The target is a helix-turn-helix domain-containing protein from Nocardia.

Target sequence, possibly a single domain: MERRARLRSRTALRDVMQARQMSVRTLAHRAGCGKSMIGLLRSGARTSCSADLAVRITTALSMPADDVFILDPEGAEALTRR

Starting nanobody, numbered sequentially like the target: QVQLQESGGGLVQAGGSLRLSCAASGNIYSIDEMGWYRQAPGKERELVAGIFDDGDTFYADSVKGRFTISRDNAKNTVYLQMNSLKPEDTAVYYCAVDASTRRNPSYYYQYWGQGTQVTVSS

Computed backbone of the complex, before any changes:
Amino acid sequence: MERRARLRSRTALRDVMQARQMSVRTLAHRAGCGKSMIGLLRSGARTSCSADLAVRITTALSMPADDVFILDPEGAEALTRR
Amino acid sequence: QVQLQESGGGLVQAGGSLRLSCAASGNIYSIDEMGWYRQAPGKERELVAGIFDDGDTFYADSVKGRFTISRDNAKNTVYLQMNSLKPEDTAVYYCAVDASTRRNPSYYYQYWGQGTQVTVSS
């Protein structure tokens, strides 16, 4: 069962990455995901991801997940997944 | 200090092609991601395409199959080949690059160009 997360805004990840001078490559490496996924999330072209990835991203940024993402309630993801 | 200069915009009929270029200059030690974004009147700026220093690419769904991003690392230049253009592609196109201005750094900053107008007439 995959819990989902959504960006709080289309610019949320971009603004944090810019403030921390974090590159897409470095964040992808630290979060253990593909560069394309980080690039799409930073741009706002993609606004959702797994909750697990959202936690890994914000951990790599030293941020609480709730400051960047809205996490879906546990157990609801399978019924609303898009 | 990093400066980006876009070129290649213009007016073209639907179905036509354009090629955009963007050269990065200034105090650059390295460039990671380069990309193209666009903003139509009354809309938010949106991703078009991105390319990494190793050649990996990603595209917005609306341009897949029609646009191709490429880069020349020796010239610090990114290109966007735009084919099968539609009126909906009309926008100001901006390039953006993640660049470091320091030797051996892990820190990159995203720099933006001033934009170039692309107008696709029906």

All structures are computed, and so is every verdict on whether a mutation helps or harms binding; nothing is measured.

The first trial introduces D54S and D98Y into the starting nanobody, which is the reference until a variant surpasses it. Predicted binding is much weaker. In the reference, D54 in CDR2 forms a salt bridge with target K35, and D98 in CDR3 forms one with target R42. The variant cannot be placed reliably on the target, plausibly because neutral side chains cannot keep these charge pairs, though either mutation could be responsible.

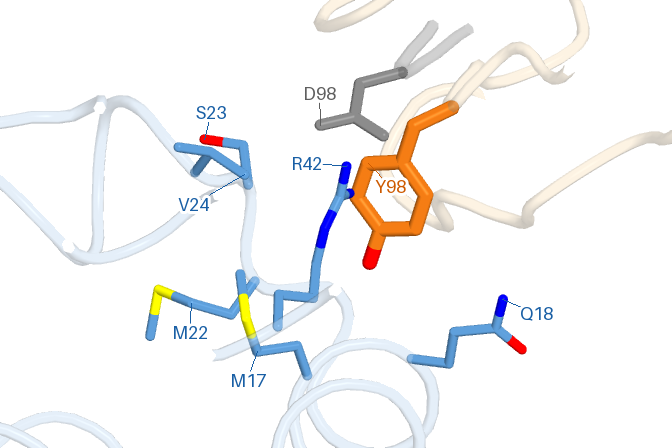
D98Y near target M17, V24 and R42, with the old side chain gray, the new one orange and target residues blue. These views use one predicted model apiece and draw its polar contacts as dashes; the text goes by what most predictions agree on, which may be fewer bonds.

Trial 2 makes the CDR3 mutation Q110H, which is inferior by the score. Q110 hydrogen-bonds through its backbone to target Q18, whereas histidine only grazes target R42. Binder D32 and Y108 also lose their hydrogen bonds to the backbones of target R25 and Q21, suggesting that the substitution shifts the fit beyond its own position.

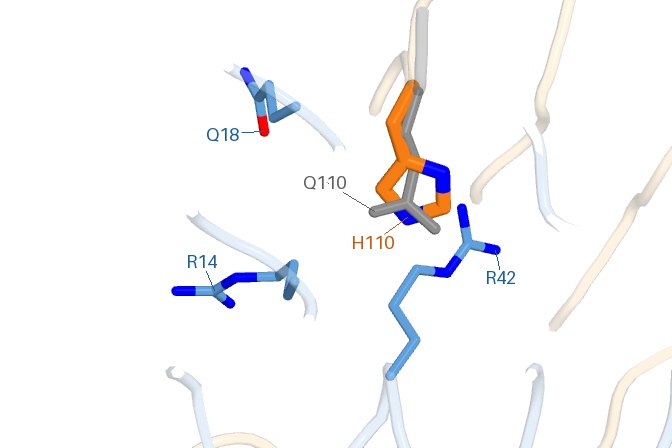
Q110H with target R14, Q18 and R42.

With F52E in CDR2, trial 3 is far less likely to bind, by the model. F52 rests against target V24 and K35, and the glutamate variant has no dependable bound arrangement. An acid might seem a good partner for lysine, but much of a lysine side chain is hydrocarbon, which probably suits the phenyl ring.

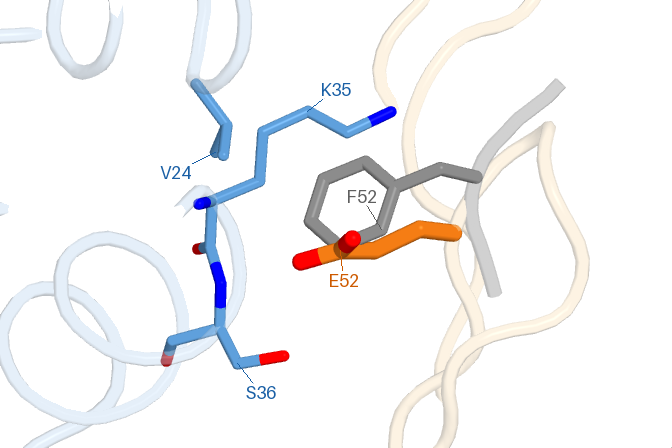
F52E with target V24, K35 and S36.

Trial 4 pairs E33Y in CDR1 with Y107W in CDR3 and is expected to reduce affinity sharply. E33 makes a salt bridge with target R42, while Y107 lies against target Q21. No trustworthy complex emerges. The missing charge is a likely cause, but the bulkier tryptophan may also contribute.

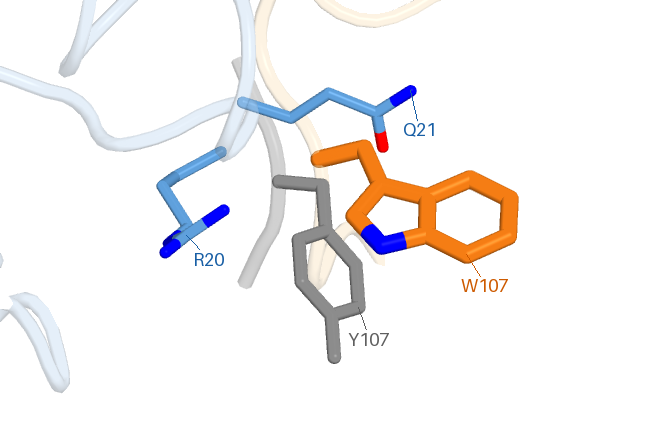
Y107W beside target R20 and Q21.

Trial 5 tests F52V, and the variant is greatly inferior by the score. Its position on the target is uncertain. Valine is nonpolar but short and branched, so hydrophobicity alone seems insufficient to replace a flat ring spanning target V24 and K35.

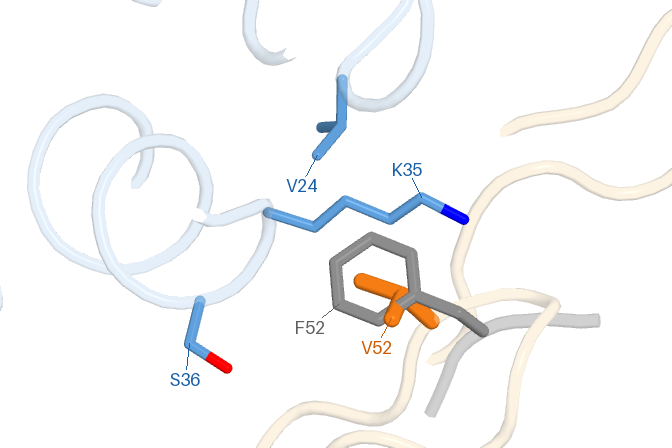
F52V alongside target V24, K35 and S36.

D32F in CDR1 and Y109N in CDR3 make up trial 6, for which predicted binding is far weaker. Phenylalanine cannot reproduce the hydrogen bond from the D32 side chain to the backbone of target R25, and asparagine offers less surface than Y109 to target Q18. With no convincing complex to inspect, neither loss can be singled out. The starting design remains the reference.

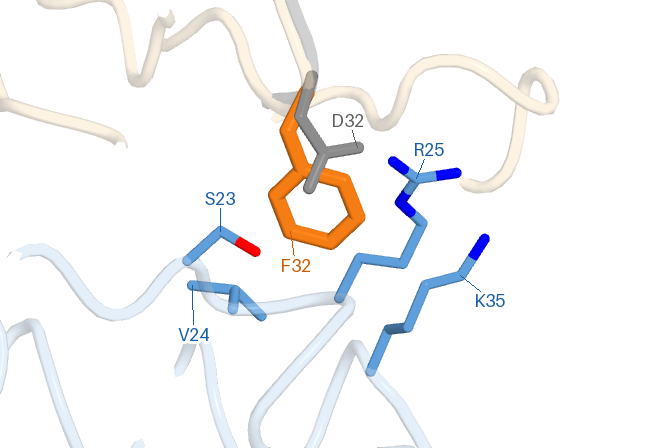
D32F laid onto the reference pose, near target V24, R25 and K35.

Trial 7 combines D56G in CDR2 with Y107G and Y108F in CDR3, and is expected to enhance affinity. G56 gives up a salt bridge with target K35, and G107 only brushes target Q21. F108 keeps the tyrosine's backbone-to-backbone hydrogen bond with Q21 and its packing against target S23.

Elsewhere, binder D32 gains a hydrogen bond to the backbone of target V24, F52 reaches target S36, and N104 hydrogen-bonds to target Q21. The glycines may let the loops settle more closely, although no single mutation can be credited. All three are carried into the new reference.

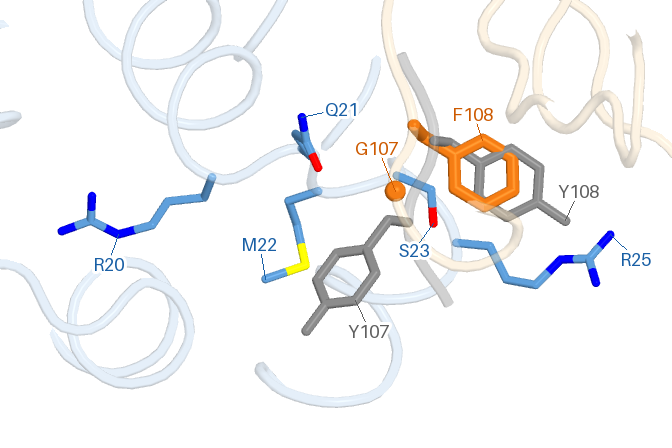
Y108F and Y107G near target Q21, M22 and S23.

Trial 8 adds D53E in CDR2 and Y109L in CDR3, giving a design that is more likely to bind, by the model. E53 preserves the aspartate's salt bridge with target R25. L109 touches both target Q18 and Q21, where tyrosine packed only against Q18. Binder D32 loses its bond to the target V24 backbone. Either the longer acid or the leucine's fit could explain the gain, and both mutations join the reference.

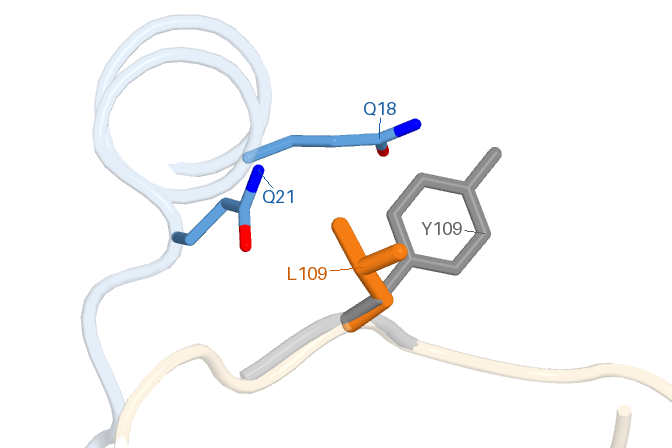
Y109L with target Q18 and Q21.

In trial 9, F52L, F58L and F108N make predicted binding much weaker. In the reference, these rings cover separate patches of the target: F52 meets V24, K35 and S36, F58 in CDR2 lies over S36, G39 and L40, and F108 meets S23. The smaller replacements yield no reliable complex, perhaps because too much packing surface disappears at once.

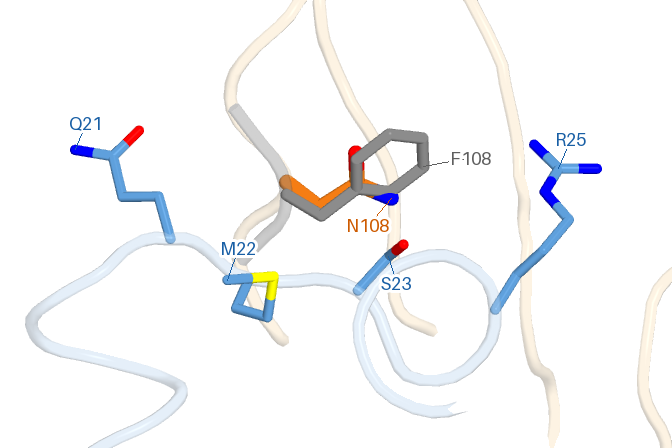
F108N superimposed on the reference pose, near target Q21, S23 and R25.

F108I, alone in trial 10, is far inferior by the score. Isoleucine still contacts target S23, but the backbone hydrogen bond with target Q21 disappears, as does the bond from binder D32 to the target R25 backbone. Tyrosine and phenylalanine both support the Q21 bond, so an aromatic side chain may help position the main chain here.

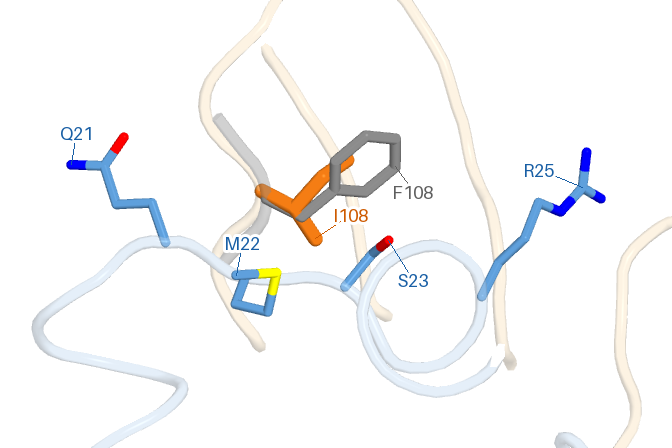
F108I next to target Q21, S23 and R25.

Trial 11 brings together D32G, E33D and F52W, and a large drop in affinity is expected. Glycine removes the side chain that bonds to the target R25 backbone, aspartate shortens the reach toward target R42, and tryptophan enlarges the ring beside target V24, K35 and S36. The model finds no secure placement, and these effects cannot be separated.

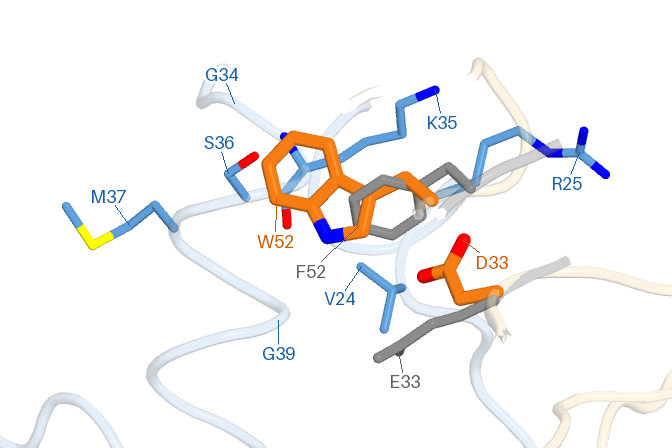
F52W and E33D laid onto the reference pose, near target V24, K35, S36 and G39.

Trial 12, with D32G, D54E and F58G, is much less likely to bind, by the model. E54 retains the charge that pairs with target K35, but the glycines remove both the bond to the target R25 backbone and the ring covering target S36, G39 and L40. The complex is too uncertain to show whether the longer acid would be tolerated alone.

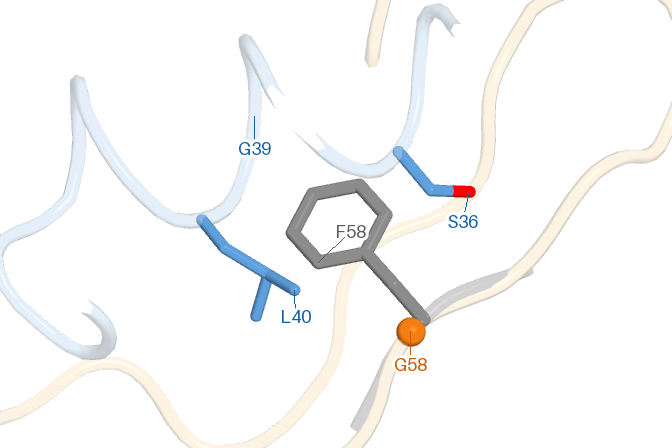
F58G overlaid on the reference pose, with target S36, G39 and L40.

For G107N in trial 13, predicted binding is far weaker, and no credible docked arrangement results. G107 has only a glancing contact with target Q21, and the starting design accommodates tyrosine here, so the contacts do not explain this loss.

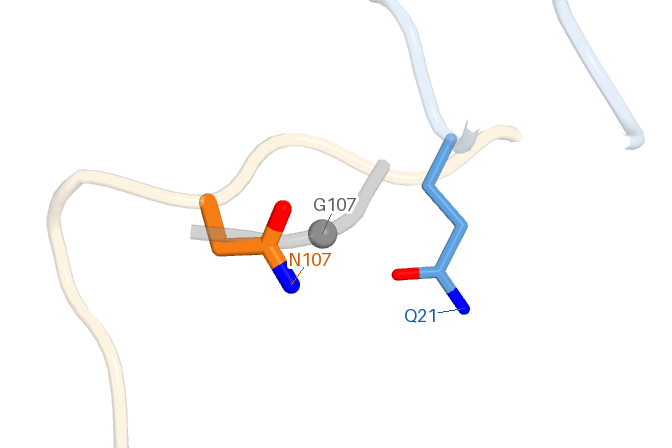
G107N beside target Q21.

Trial 14 makes the mutation D98E, which is superior by the score. Glutamate keeps the salt bridge with target R42, while also packing against target S23 and V24 and hydrogen-bonding to the V24 backbone. Binder D32 exchanges its backbone contact with target R25 for a salt bridge. The extra methylene apparently extends the acid's reach without sacrificing its charge pair. This variant becomes the reference.

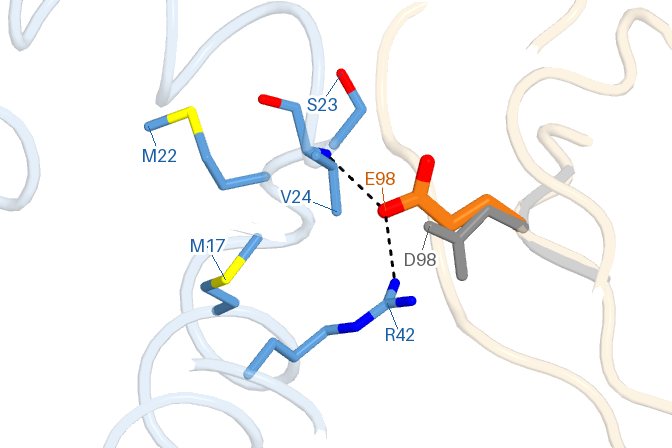
D98E among target S23, V24 and R42.

Trial 15 applies G107N and F108I together and is expected to reduce affinity greatly. N107 makes no lasting target contact, and I108 again touches target S23 without the backbone bond to Q21. The salt bridge from binder E53 to target R25 and the bond from N104 to target Q21 vanish too. Framework residue Y37 trades packing on target S43 for a hydrogen bond to R42, which apparently cannot compensate.

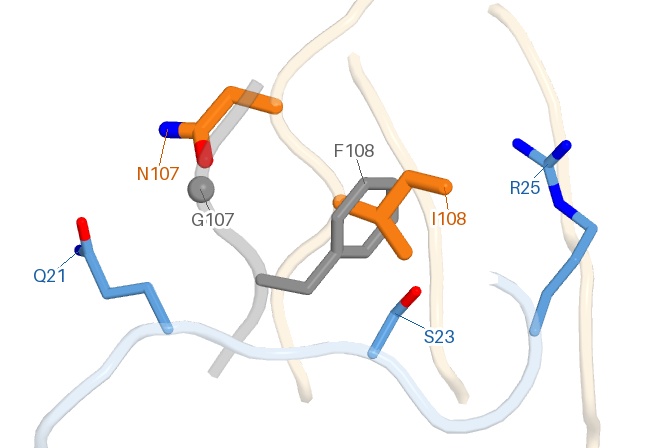
F108I and G107N with target Q21, S23 and R25.

E33W and the CDR2 mutation Y59T, in trial 16, leave the nanobody far less likely to bind, by the model. It adopts a different pose, with W33 against target G32, C33 and G34 and the former salt bridge to target R42 gone. T59 loses the tyrosine's faint contact with target L40. Losing the charge pair seems the likelier cause, though it is not tested alone.

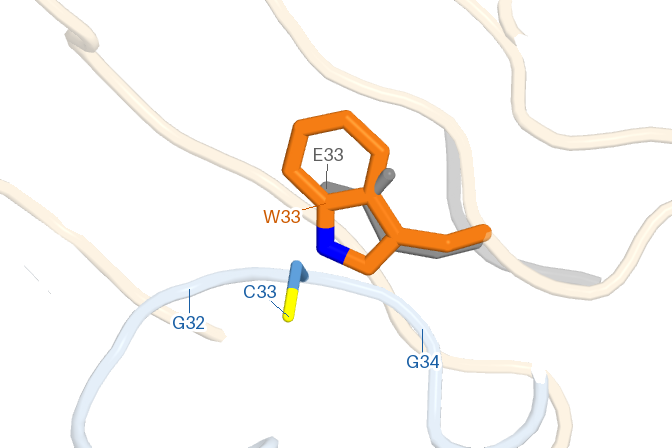
E33W near target G32, C33 and G34, with the old binder laid onto the new pose.

Trial 17 substitutes D32Y and E33F, and predicted binding is much weaker. These neighbouring CDR1 acids form salt bridges with target R25 and R42, respectively. With rings in their place, no reliable complex forms in the model, consistent with this surface favoring negative charge over bulk.

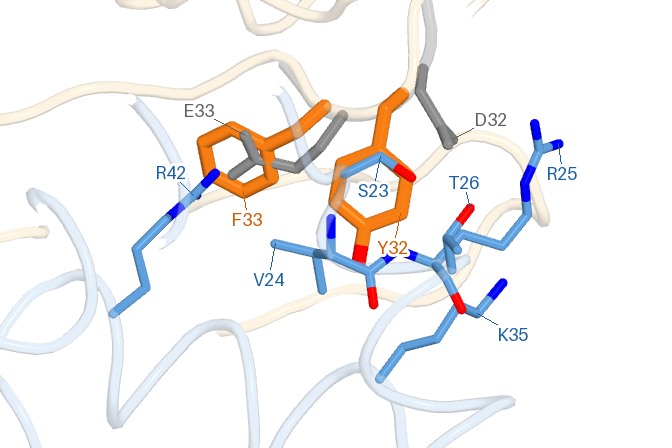
D32Y and E33F laid onto the reference pose, near target R25, K35 and R42.

Trial 18 combines F52M, Y59P and Q110E and is greatly inferior by the score. Flexible methionine replaces the ring against target V24, K35 and S36, proline constrains the backbone near target L40, and glutamate adds charge at the position bonded to target Q18. Any of these could account for the absence of a well-defined complex.

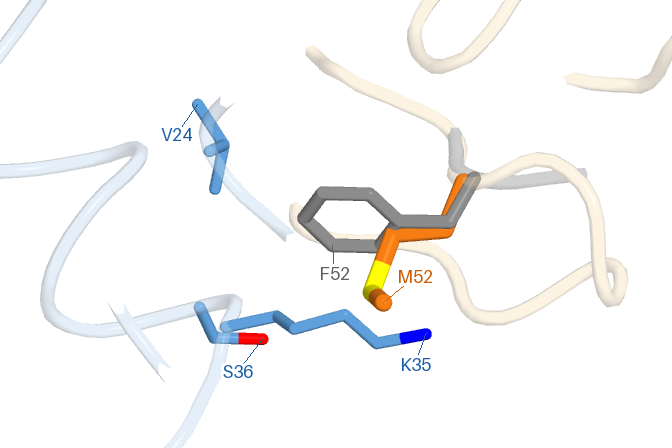
F52M superimposed on the reference pose, with target V24, K35 and S36.

The best design overall is that of trial 14, carrying D53E, D56G, D98E, Y107G, Y108F and Y109L. Its interface is modelled with confidence, and its predicted binding is much stronger than that of the start.

Final sequence: QVQLQESGGGLVQAGGSLRLSCAASGNIYSIDEMGWYRQAPGKERELVAGIFEDGGTFYADSVKGRFTISRDNAKNTVYLQMNSLKPEDTAVYYCAVEASTRRNPSGFLQYWGQGTQVTVSS

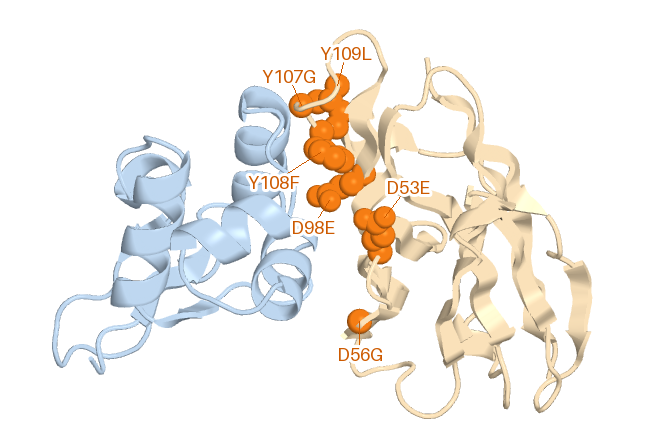
The final complex, with the target pale blue, the binder pale orange and the side chains that differ from the start as orange spheres.

Against this target, the predictions favor acids facing its basic residues: binder D32 and E53 for R25, D54 for K35, and E33 and E98 for R42. Glutamate at 98 is the one gain traced to a single mutation, while the acid at 56 appears dispensable. They also favor phenylalanine at binder 52 and 58, lying across the target surface from V24 and K35 to L40, with framework Y37 and L47 against target S43.

In CDR3, the preferred arrangement has G107, an aromatic residue at 108 with its backbone bonded to target Q21, and N104, L109 and Q110 engaging target Q18 and Q21. The predictions argue against replacing F52 and against N107, I108 or H110. Exchanging the acids at 32, 33 or 98 for aromatic residues also looks unfavorable, although that evidence comes only from combined mutations.